The target is a putative toxin-antitoxin system toxin component of the PIN family, from an unclassified Anaerolineae bacterium.

Target sequence: MGRTNLPTRRSKPKYRQSGGKNNMLIVLDTNVLISGLLNPNGVPGQIVKQVLARVIRLAVDRRILGEYHAVTERPHLKINPLDRQTTLAAIDASSLRTDSQPLDLSPKDVIDPKDLPFAEVAVASHAQFLVTGNRKHFGFMQRFNIPVLSPAEFIEKIQDDKIEG

Starting binder, a 77-residue minibinder: DKERFLRQLREIKRVLKALAAPPVPGVQFALLGLYILVDRVEDEVEQGEVSTEEVERVLAIFRKLLDKIIEEIKRSQ

The predicted pose of the binder on its target:
């Protein structure tokens, strides 16, 4: 059992059952992050809120983080700058940093080379899901036993699991 | 010192909670994001994993971000 001698505690909570300790691990496509920041009350926005609430943990590497920063910075996207800045800082601080390897794929498997970091990190981190609006781009992920879900499918799946608890 | 920093971090968290009700358009993620950052630094201070200088620098950043959130809330009303 872990250490429990925190000096300023108010009461003795259930450390092992805190939401931050039971989070699931996913890889999140940049377009889902963008959609969430643009429409906080939509399905992608619900996912981003759960990442910030530490219900969901992201697996990332330098390439994915770099893309998150570069794409959300584009001026023609009407993303609120304060929401962008704080969300990216929180993702940088809370995400699982992953070292990955190239996947054994044929050129026919890869529709867009920019998808490769997400697939590679999902496999290397043993992510429970890869969440994307472009599921057709990730058909090859079947061979690596990583489920690929749309934002709607993912939200439905995690809400069903929590309702049964 | 450690106790002073923890008090200040906890005060920022209390303010963020108060600002989160009712929801204000345009700052929903900023409130959540800053809360997560403050909570993580609080953990690091509790465990003695950060220097006094770094915590003071980070607290200044958190206060600036909080001020920007309050300004944005005022602009939306």
């Amino acid at each position: 059992m872990g250490r429990t001698n925190l000096p300023t505690r108010r009461s003795k909570p259930k450390y092992r059952q805190s939401g931050g300790k039971n989070n699931m691990l996913i890889v999140l496509d940049t377009n889902v992050l963008i959609s969430g920041l643009l429409n906080p009350n939509g399905v992608p926005g619900q996912i981003v809120k759960q990442v910030l609430a530490r219900v969901i943990r992201l697996a990332v590497d330098r390439r994915i983080l770099g893309e998150y920063h570069a794409v959300t910075e584009r001026p023609h996207l009407k993303i609120n700058p304060l929401d962008r800045q704080t969300t990216l800082a929180a993702i940088d601080a809370s995400s699982l940093r992953t070292d990955s390897q190239p996947l054994d794929l044929s050129p026919k498997d890869v529709i867009d080379p920019k998808d490769l970091p997400f697939a590679e990190v999902a496999v290397a981190s043993h992510a429970q899901f890869l969440v994307t609006g472009n599921r057709k781009h990730f058909g090859f992920m079947q061979r690596f036993n990583i489920p690929v879900l749309s934002p709607a499918e993912f939200i439905e799946k995690i809400q069903d699991d929590k309702i049964e608890g | 010192d450690k106790e002073r920093f923890l008090r200040q971090l906890r005060e920022i968290k209390r303010v963020l909670k108060a600002l989160a009700a009712p929801p204000v358009p345009g700052v929903q993620f900023a409130l959540l994001g800053l809360y997560i950052l403050v909570d993580r630094v609080e953990d690091e201070v509790e465990q003695g994993e950060v220097s006094t200088e770094e915590v003071e620098r980070v607290l200044a950043i958190f206060r600036k971000l909080l001020d920007k959130i309050i300004e944005e809330i005022k602009r939306s009303q």

The structures here are computed, and so is every effect described: each one comes from a structure prediction model's view of the interface, and none has been tested at the bench.

The first mutant carried two substitutions in the binder's second helix, F29T and D39Q. When the pair was introduced into the baseline, predicted binding to the target declined. The model could not place either the starting design or this mutant on the target with any certainty, so there were no contacts to compare. In chemical terms, F29T swapped a large aromatic side chain for a small polar one, and D39Q removed a negative charge. Either loss could have hurt, and the pair can't be separated. The baseline remained the starting design.

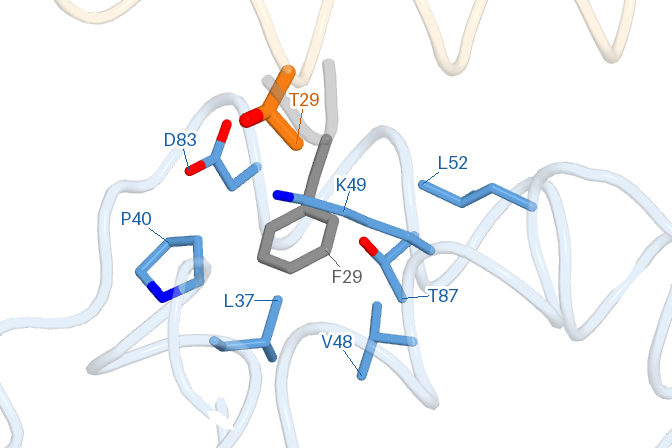
Close-up of F29T, with the old side chain in gray, the new one in orange and the target's L37, P40, V48, K49, L52, D83 and T87 in blue. Each close-up shows one of several predicted models, with close polar atoms joined by dashes; the text counts only contacts that most of the models share.

Next came R10K, in the binder's first helix. With this substitution, the association of the binder with the target seemed to hold, as far as the model could tell. The placement was still too uncertain to say what residue 10 touched before or after. Arginine and lysine are both long and positively charged, so a small effect is what one would expect from the chemistry alone. K10 was not carried forward.

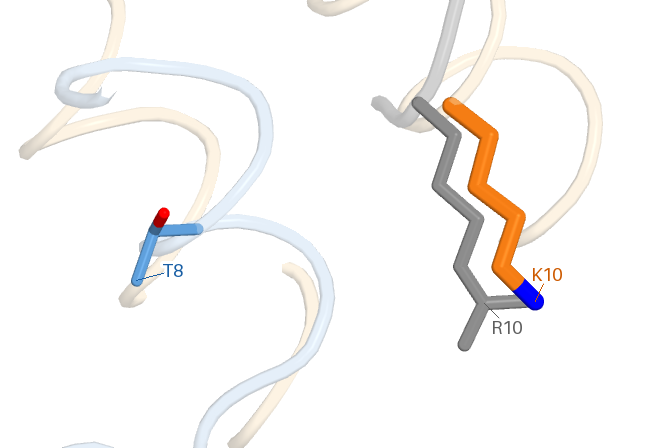
Close-up of R10K, showing the old and new side chains with the target's T8.

The third mutant combined R10T in the first helix with G33W in the second. It bound the target about equally, probably, going by the prediction. That is a mild result for two drastic changes: one removed a positive charge, and the other put the bulkiest side chain where there had been none. Without a trustworthy placement, the contacts can't explain it, and opposing effects could be hidden in the pair. The starting design stayed the baseline.

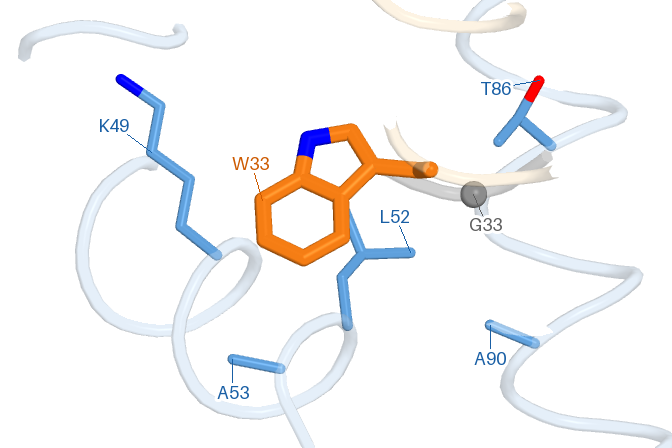
Close-up of G33W, with the target's K49, L52, A53, T86 and A90.

Then V41Q, again in the binder's second helix. It was scored against the baseline, and its predicted binding was judged better. This was also the first mutant with a placement clear enough to read, though Q41 itself made only a glancing contact with the target's P7. That is thin support for the gain, and the contacts don't really account for it. One possible reason is that a polar side chain suits a position with so little to pack against. Q41 was kept in the new baseline.

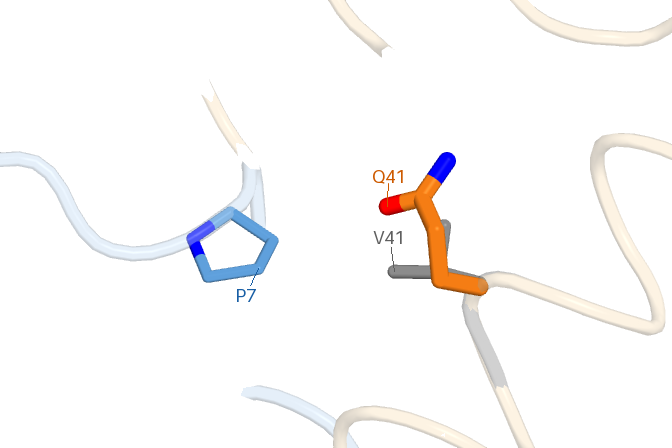
Close-up of V41Q, with the old binder laid onto the new pose and the target's P7 drawn.

The fifth mutant paired I36L with D43E, both in the second helix. It yielded a binder that, compared with the baseline, was predicted to grip the target much more firmly. I36 had already packed against the target's L52, R54 and A90, and its backbone had hydrogen-bonded to R54. L36 kept the packing and added S94, but that backbone bond was no longer seen. D43 had made no lasting contact, whereas E43 formed a salt bridge with R54. Glutamate is one carbon longer than aspartate, which may have let its charge reach the arginine. The two substitutions arrived together, so the credit is shared, and both joined the baseline.

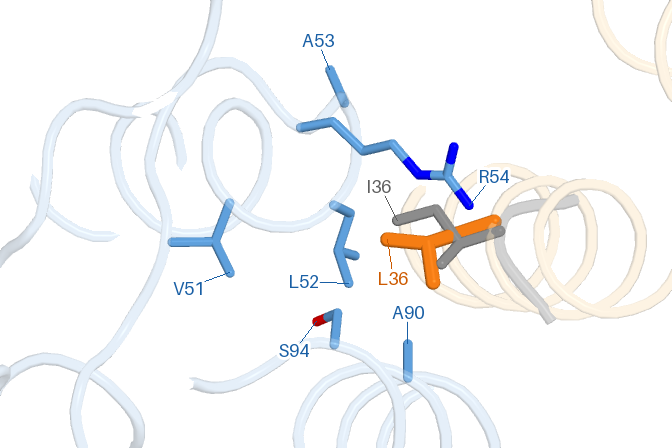
Close-up of I36L, with the target's V51, L52, A53, R54, A90 and S94.

L37I in the second helix and L65V in the third were tried together. The interface with the target was predicted to be far less stable afterward. In the baseline, L37 packed on the target's A89 and A90, while L65 packed on L6 and T86. In the mutant, the model lost its confident placement altogether, so no replacement contacts could be read. Isoleucine is as greasy as leucine but branches differently, and valine is smaller, so poorer packing at one or both positions is a fair guess. Neither substitution was kept.

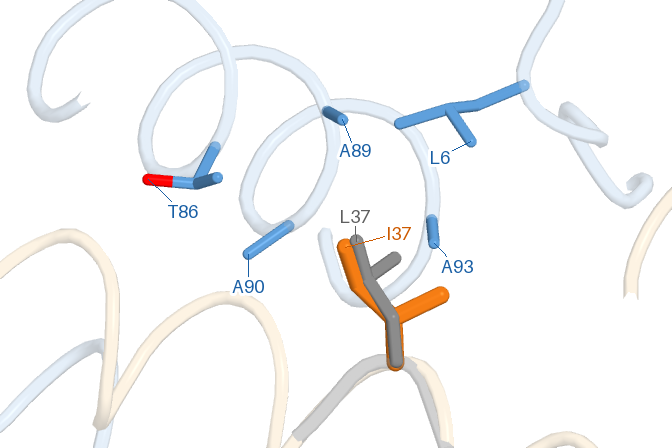
Close-up of L37I, with the variant laid onto the earlier design's pose and the target's L6, T86, A89, A90 and A93 drawn.

I61V, in the third helix, was a gentler trim. When it was introduced into the baseline, predicted binding to the target held steady. I61 had only brushed the target's N5 and L6, and the shorter V61 made no lasting contact. Losing so slight a touch probably cost little. The baseline kept I61.

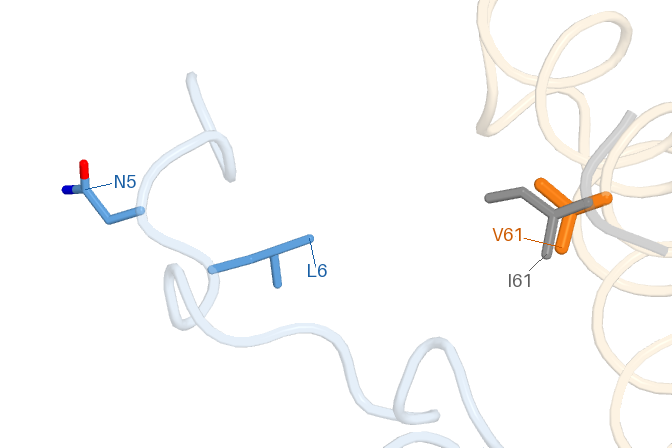
Close-up of I61V, with the target's N5 and L6.

The next mutant changed two second-helix positions, G33A and R40I. With both in place, the association of the binder with the target seemed, in the model, to improve. G33 had been in slight contact with L52, T86 and A90; A33 packed properly on L52 and T86. R40 had packed on R54, A93 and S94 and hydrogen-bonded to the backbone of A93, but its positive charge also sat close to the target's R9 and R54. I40 gave up the hydrogen bond and kept the packing on A93 and S94. Relief from that like-charge repulsion may have helped, though the binder also shifted on the target and the two substitutions can't be separated. Both were carried forward.

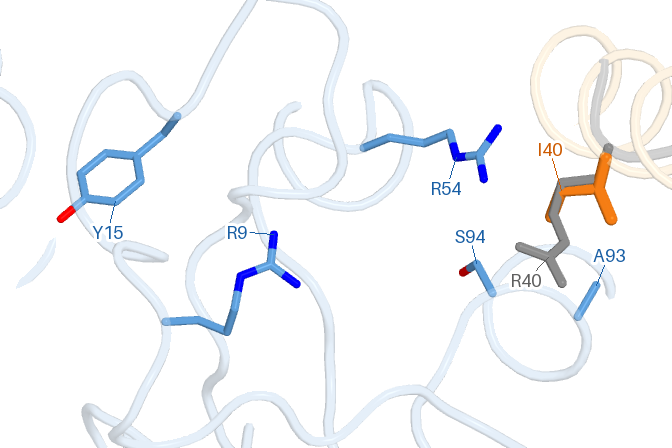
Close-up of R40I, with the target's R9, Y15, R54, A93 and S94.

F29L returned to position 29, at the start of the second helix. This mutant bound the target about equally, probably, by the model's estimate. F29 had packed on a broad patch of the target, namely G36, L37, P40, V48, K49, L52 and D83, and its backbone had hydrogen-bonded to D83. L29 still packed on L37, P40, K49, L52 and D83, but the backbone bond was gone and the pose shifted. Leucine is smaller yet still hydrophobic, which may be why enough of the packing survived. The baseline kept F29.

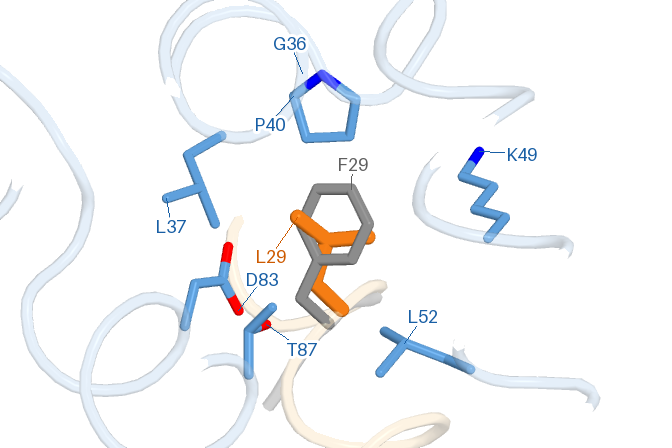
Close-up of F29L, with the target's G36, L37, P40, K49, L52, D83 and T87.

V27N, in the loop just before the second helix, was combined with E44K within that helix. The mutant was scored against the baseline, and its predicted binding was judged equivalent. V27 had lightly touched the target's D83, and N27 lightly touched L82 and D83. Position 44 had no lasting contact with either side chain, so even a reversal of charge there had little to act on. Elsewhere, the backbone hydrogen bonds from G26 to N80 and from F29 to D83 disappeared, while the binder's E72 began packing on L82. These changes may have offset one another. Neither substitution was kept.

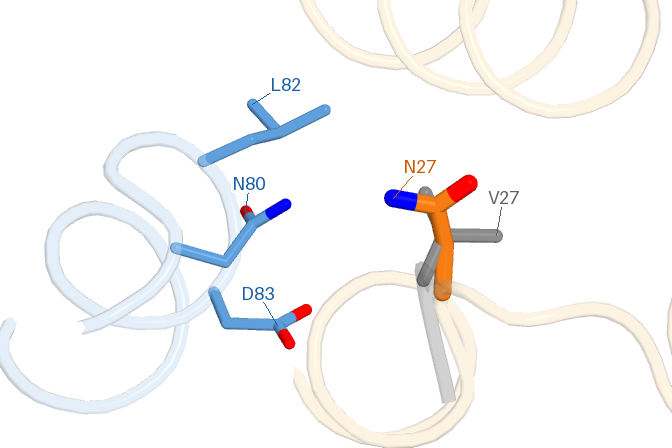
Close-up of V27N in the mutant that also carried E44K, with the target's N80, L82 and D83.

A18K placed a long, charged side chain on the first helix. It yielded a binder that, compared with the baseline, was predicted to grip the target just as firmly. Neither A18 nor K18 made lasting contact with the target, which fits the flat result. The pose did move a little, and the binder's Q28 picked up a hydrogen bond to N41 and packing on K49, without any clear benefit. The baseline kept A18.

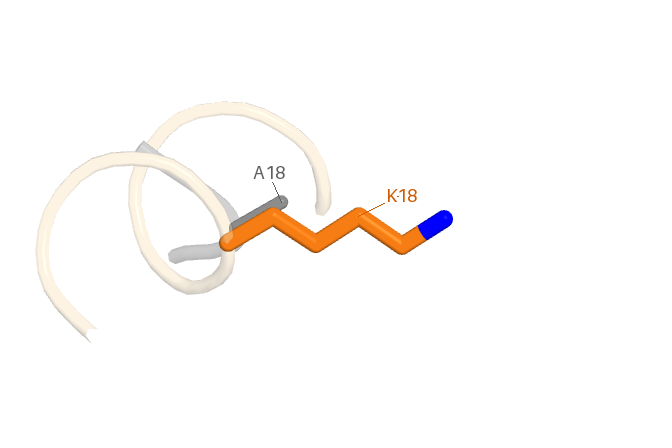
Close-up of A18K, where no target residue is close enough to be drawn.

V27N was then tried alone. The interface with the target was plausibly as stable as before, in the model's view. N27 lightly touched N80, L82 and D83, where V27 had touched only D83. The same two backbone hydrogen bonds, from G26 and F29, were lost, and E72 again packed on L82. So this rearrangement came with V27N itself and did not need E44K. A polar side chain seems acceptable at this lightly used spot, but it brought no gain, and V27 stayed.

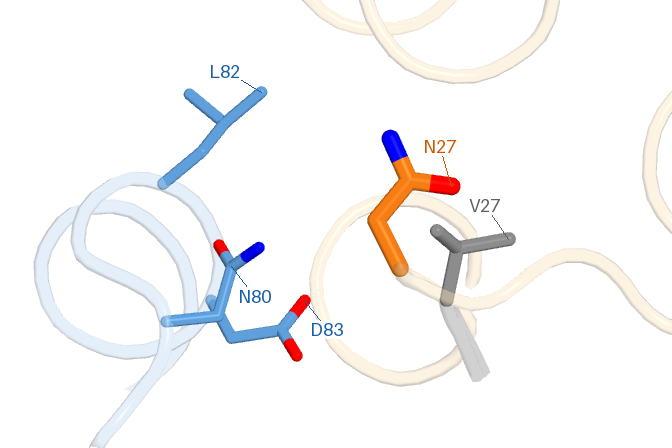
Close-up of V27N as a single substitution, with the target's N80, L82 and D83.

Q47A sat near the far end of the second helix. When it was introduced into the baseline, predicted binding to the target held steady. Neither the glutamine nor the alanine made lasting contact with the target, so removing the polar group probably took nothing from the interface. The baseline was unchanged.

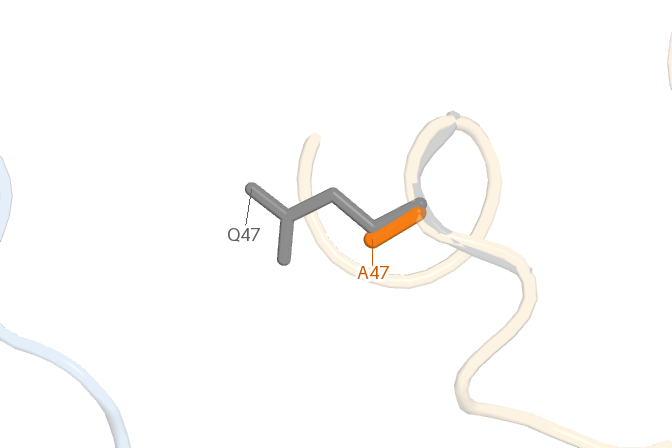
Close-up of Q47A, with the old binder laid onto the new pose and no target residue close enough to be drawn.

F29L came back, this time with R57K in the third helix. With the pair, the association of the binder with the target seemed to hold, again by prediction. L29 packed on the same five target residues as when it was tried alone, and once more the backbone bond to D83 was missing. Position 57 made no lasting contact as arginine or as lysine, and its charge was preserved. F29 and R57 both stayed in the baseline.

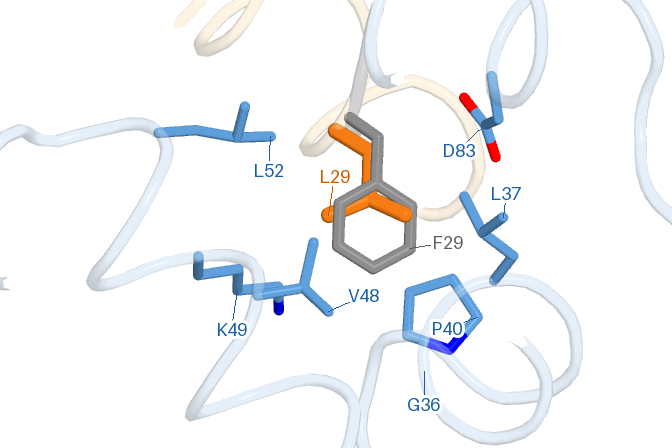
Close-up of F29L in the mutant that also carried R57K, with the target's G36, L37, P40, V48, K49, L52 and D83.

A30N and E43D were both in the second helix. The mutant bound the target worse, probably, according to the model. A30 had packed on L82, with a backbone hydrogen bond to D83. N30 kept the packing and gained hydrogen bonds to D83 and T86. E43, however, had held a salt bridge with R54, and the shorter D43 only grazed that arginine. Backbone bonds from G26 and F29 and the packing of L65 on T86 were lost as well. The weakened charge pairing is a plausible cause, but A30N can't be cleared of blame. Neither was carried forward.

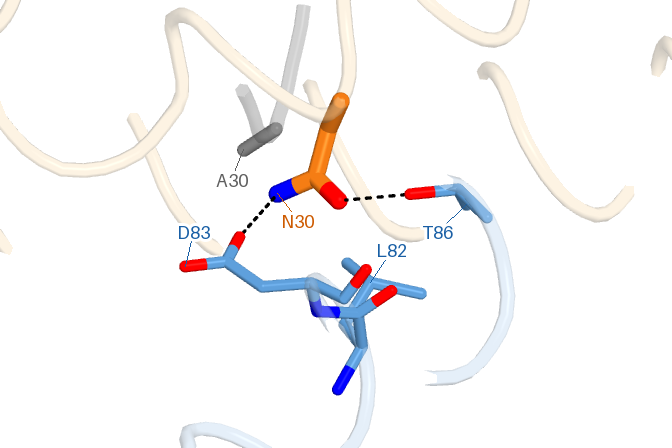
Close-up of A30N, with the target's L82, D83 and T86.

A33L and D39E followed, also in the second helix. The mutant was scored against the baseline, and its predicted binding was judged far worse. A33 had packed on L52 and T86, and D39 had formed a salt bridge with R54. With both changed, the confident placement vanished, so the new contacts are unknown. D39E kept the charge but lengthened the side chain, while A33L added bulk at a close contact. Crowding is a reasonable suspicion, though the pair leaves it unproven. The baseline kept A33 and D39.

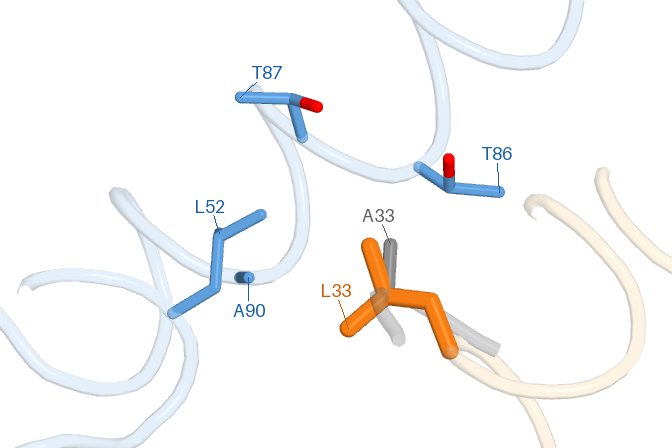
Close-up of A33L, with the target's L52, T86, T87 and A90.

V27H was the last mutant. It yielded a binder that, compared with the baseline, was predicted to grip the target just as firmly. H27 lightly touched N80 and D83. The pose shifted, and the changes elsewhere matched those seen with V27N: the G26 and F29 backbone bonds went, and E72 packed on L82. Position 27 seems to tolerate quite different side chains, perhaps because it touches the target so lightly. V27 was kept.

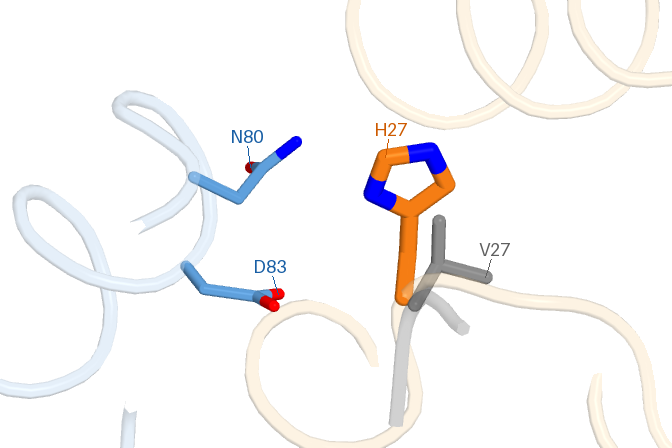
Close-up of V27H, with the target's N80 and D83.

The overall best is therefore the mutant that added G33A and R40I to V41Q, I36L and D43E. It was predicted to bind far better than the starting design.

Final binder sequence: DKERFLRQLREIKRVLKALAAPPVPGVQFALLALYLLVDIQEEEVEQGEVSTEEVERVLAIFRKLLDKIIEEIKRSQ

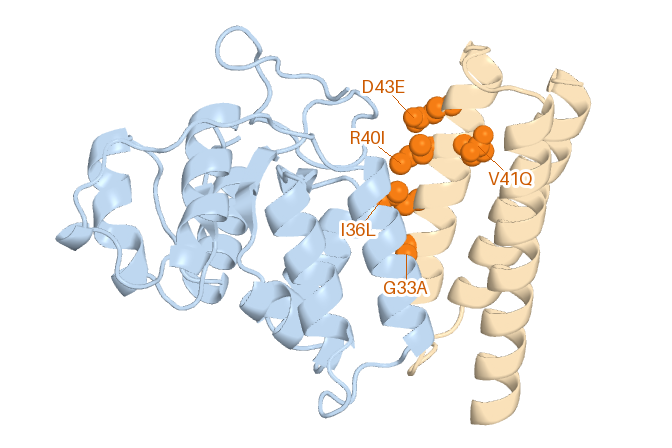
The whole final complex, with the target in pale blue, the binder in pale orange and the side chains that differ from the start shown as orange spheres.

As for what this target wants from a binder, the predictions favor a mostly hydrophobic second helix with a few well-placed acids. Leucine looks suitable at 36, where it packs on L52, R54, A90 and S94, and at 37, where it meets A89 and A90. Position 40 appears to want an uncharged, greasy side chain such as isoleucine against A93 and S94, because a positive charge there sits near R9 and R54. Position 33 suits a small residue: alanine was part of a gain, and leucine was part of a large loss, though each had a partner.

The target's R54 calls for negative charge. In the final model, D39 and E43 both pair with it, and the length of the acid may matter, with glutamate favored at 43 and aspartate at 39. Both hints come from paired substitutions. At 29, a sizable hydrophobic side chain is the safe choice. Phenylalanine and leucine were predicted to do equally well, while threonine appeared only in a losing pair. At 30, alanine packs on L82 and is best left alone until asparagine has been tried by itself.

The third helix adds L65 on T86, K68 and I69 on L82, and a hydrogen bond from E72 to N80. Trimming L65 is a risk, though it was only tested alongside L37I. Positions 18, 44, 47 and 57 lie off the interface and 27 only skims it, so changes there are unlikely to buy much predicted affinity. The main things to avoid are positive charge near R54, extra bulk at 33, and reshaping the leucines that pack against the target.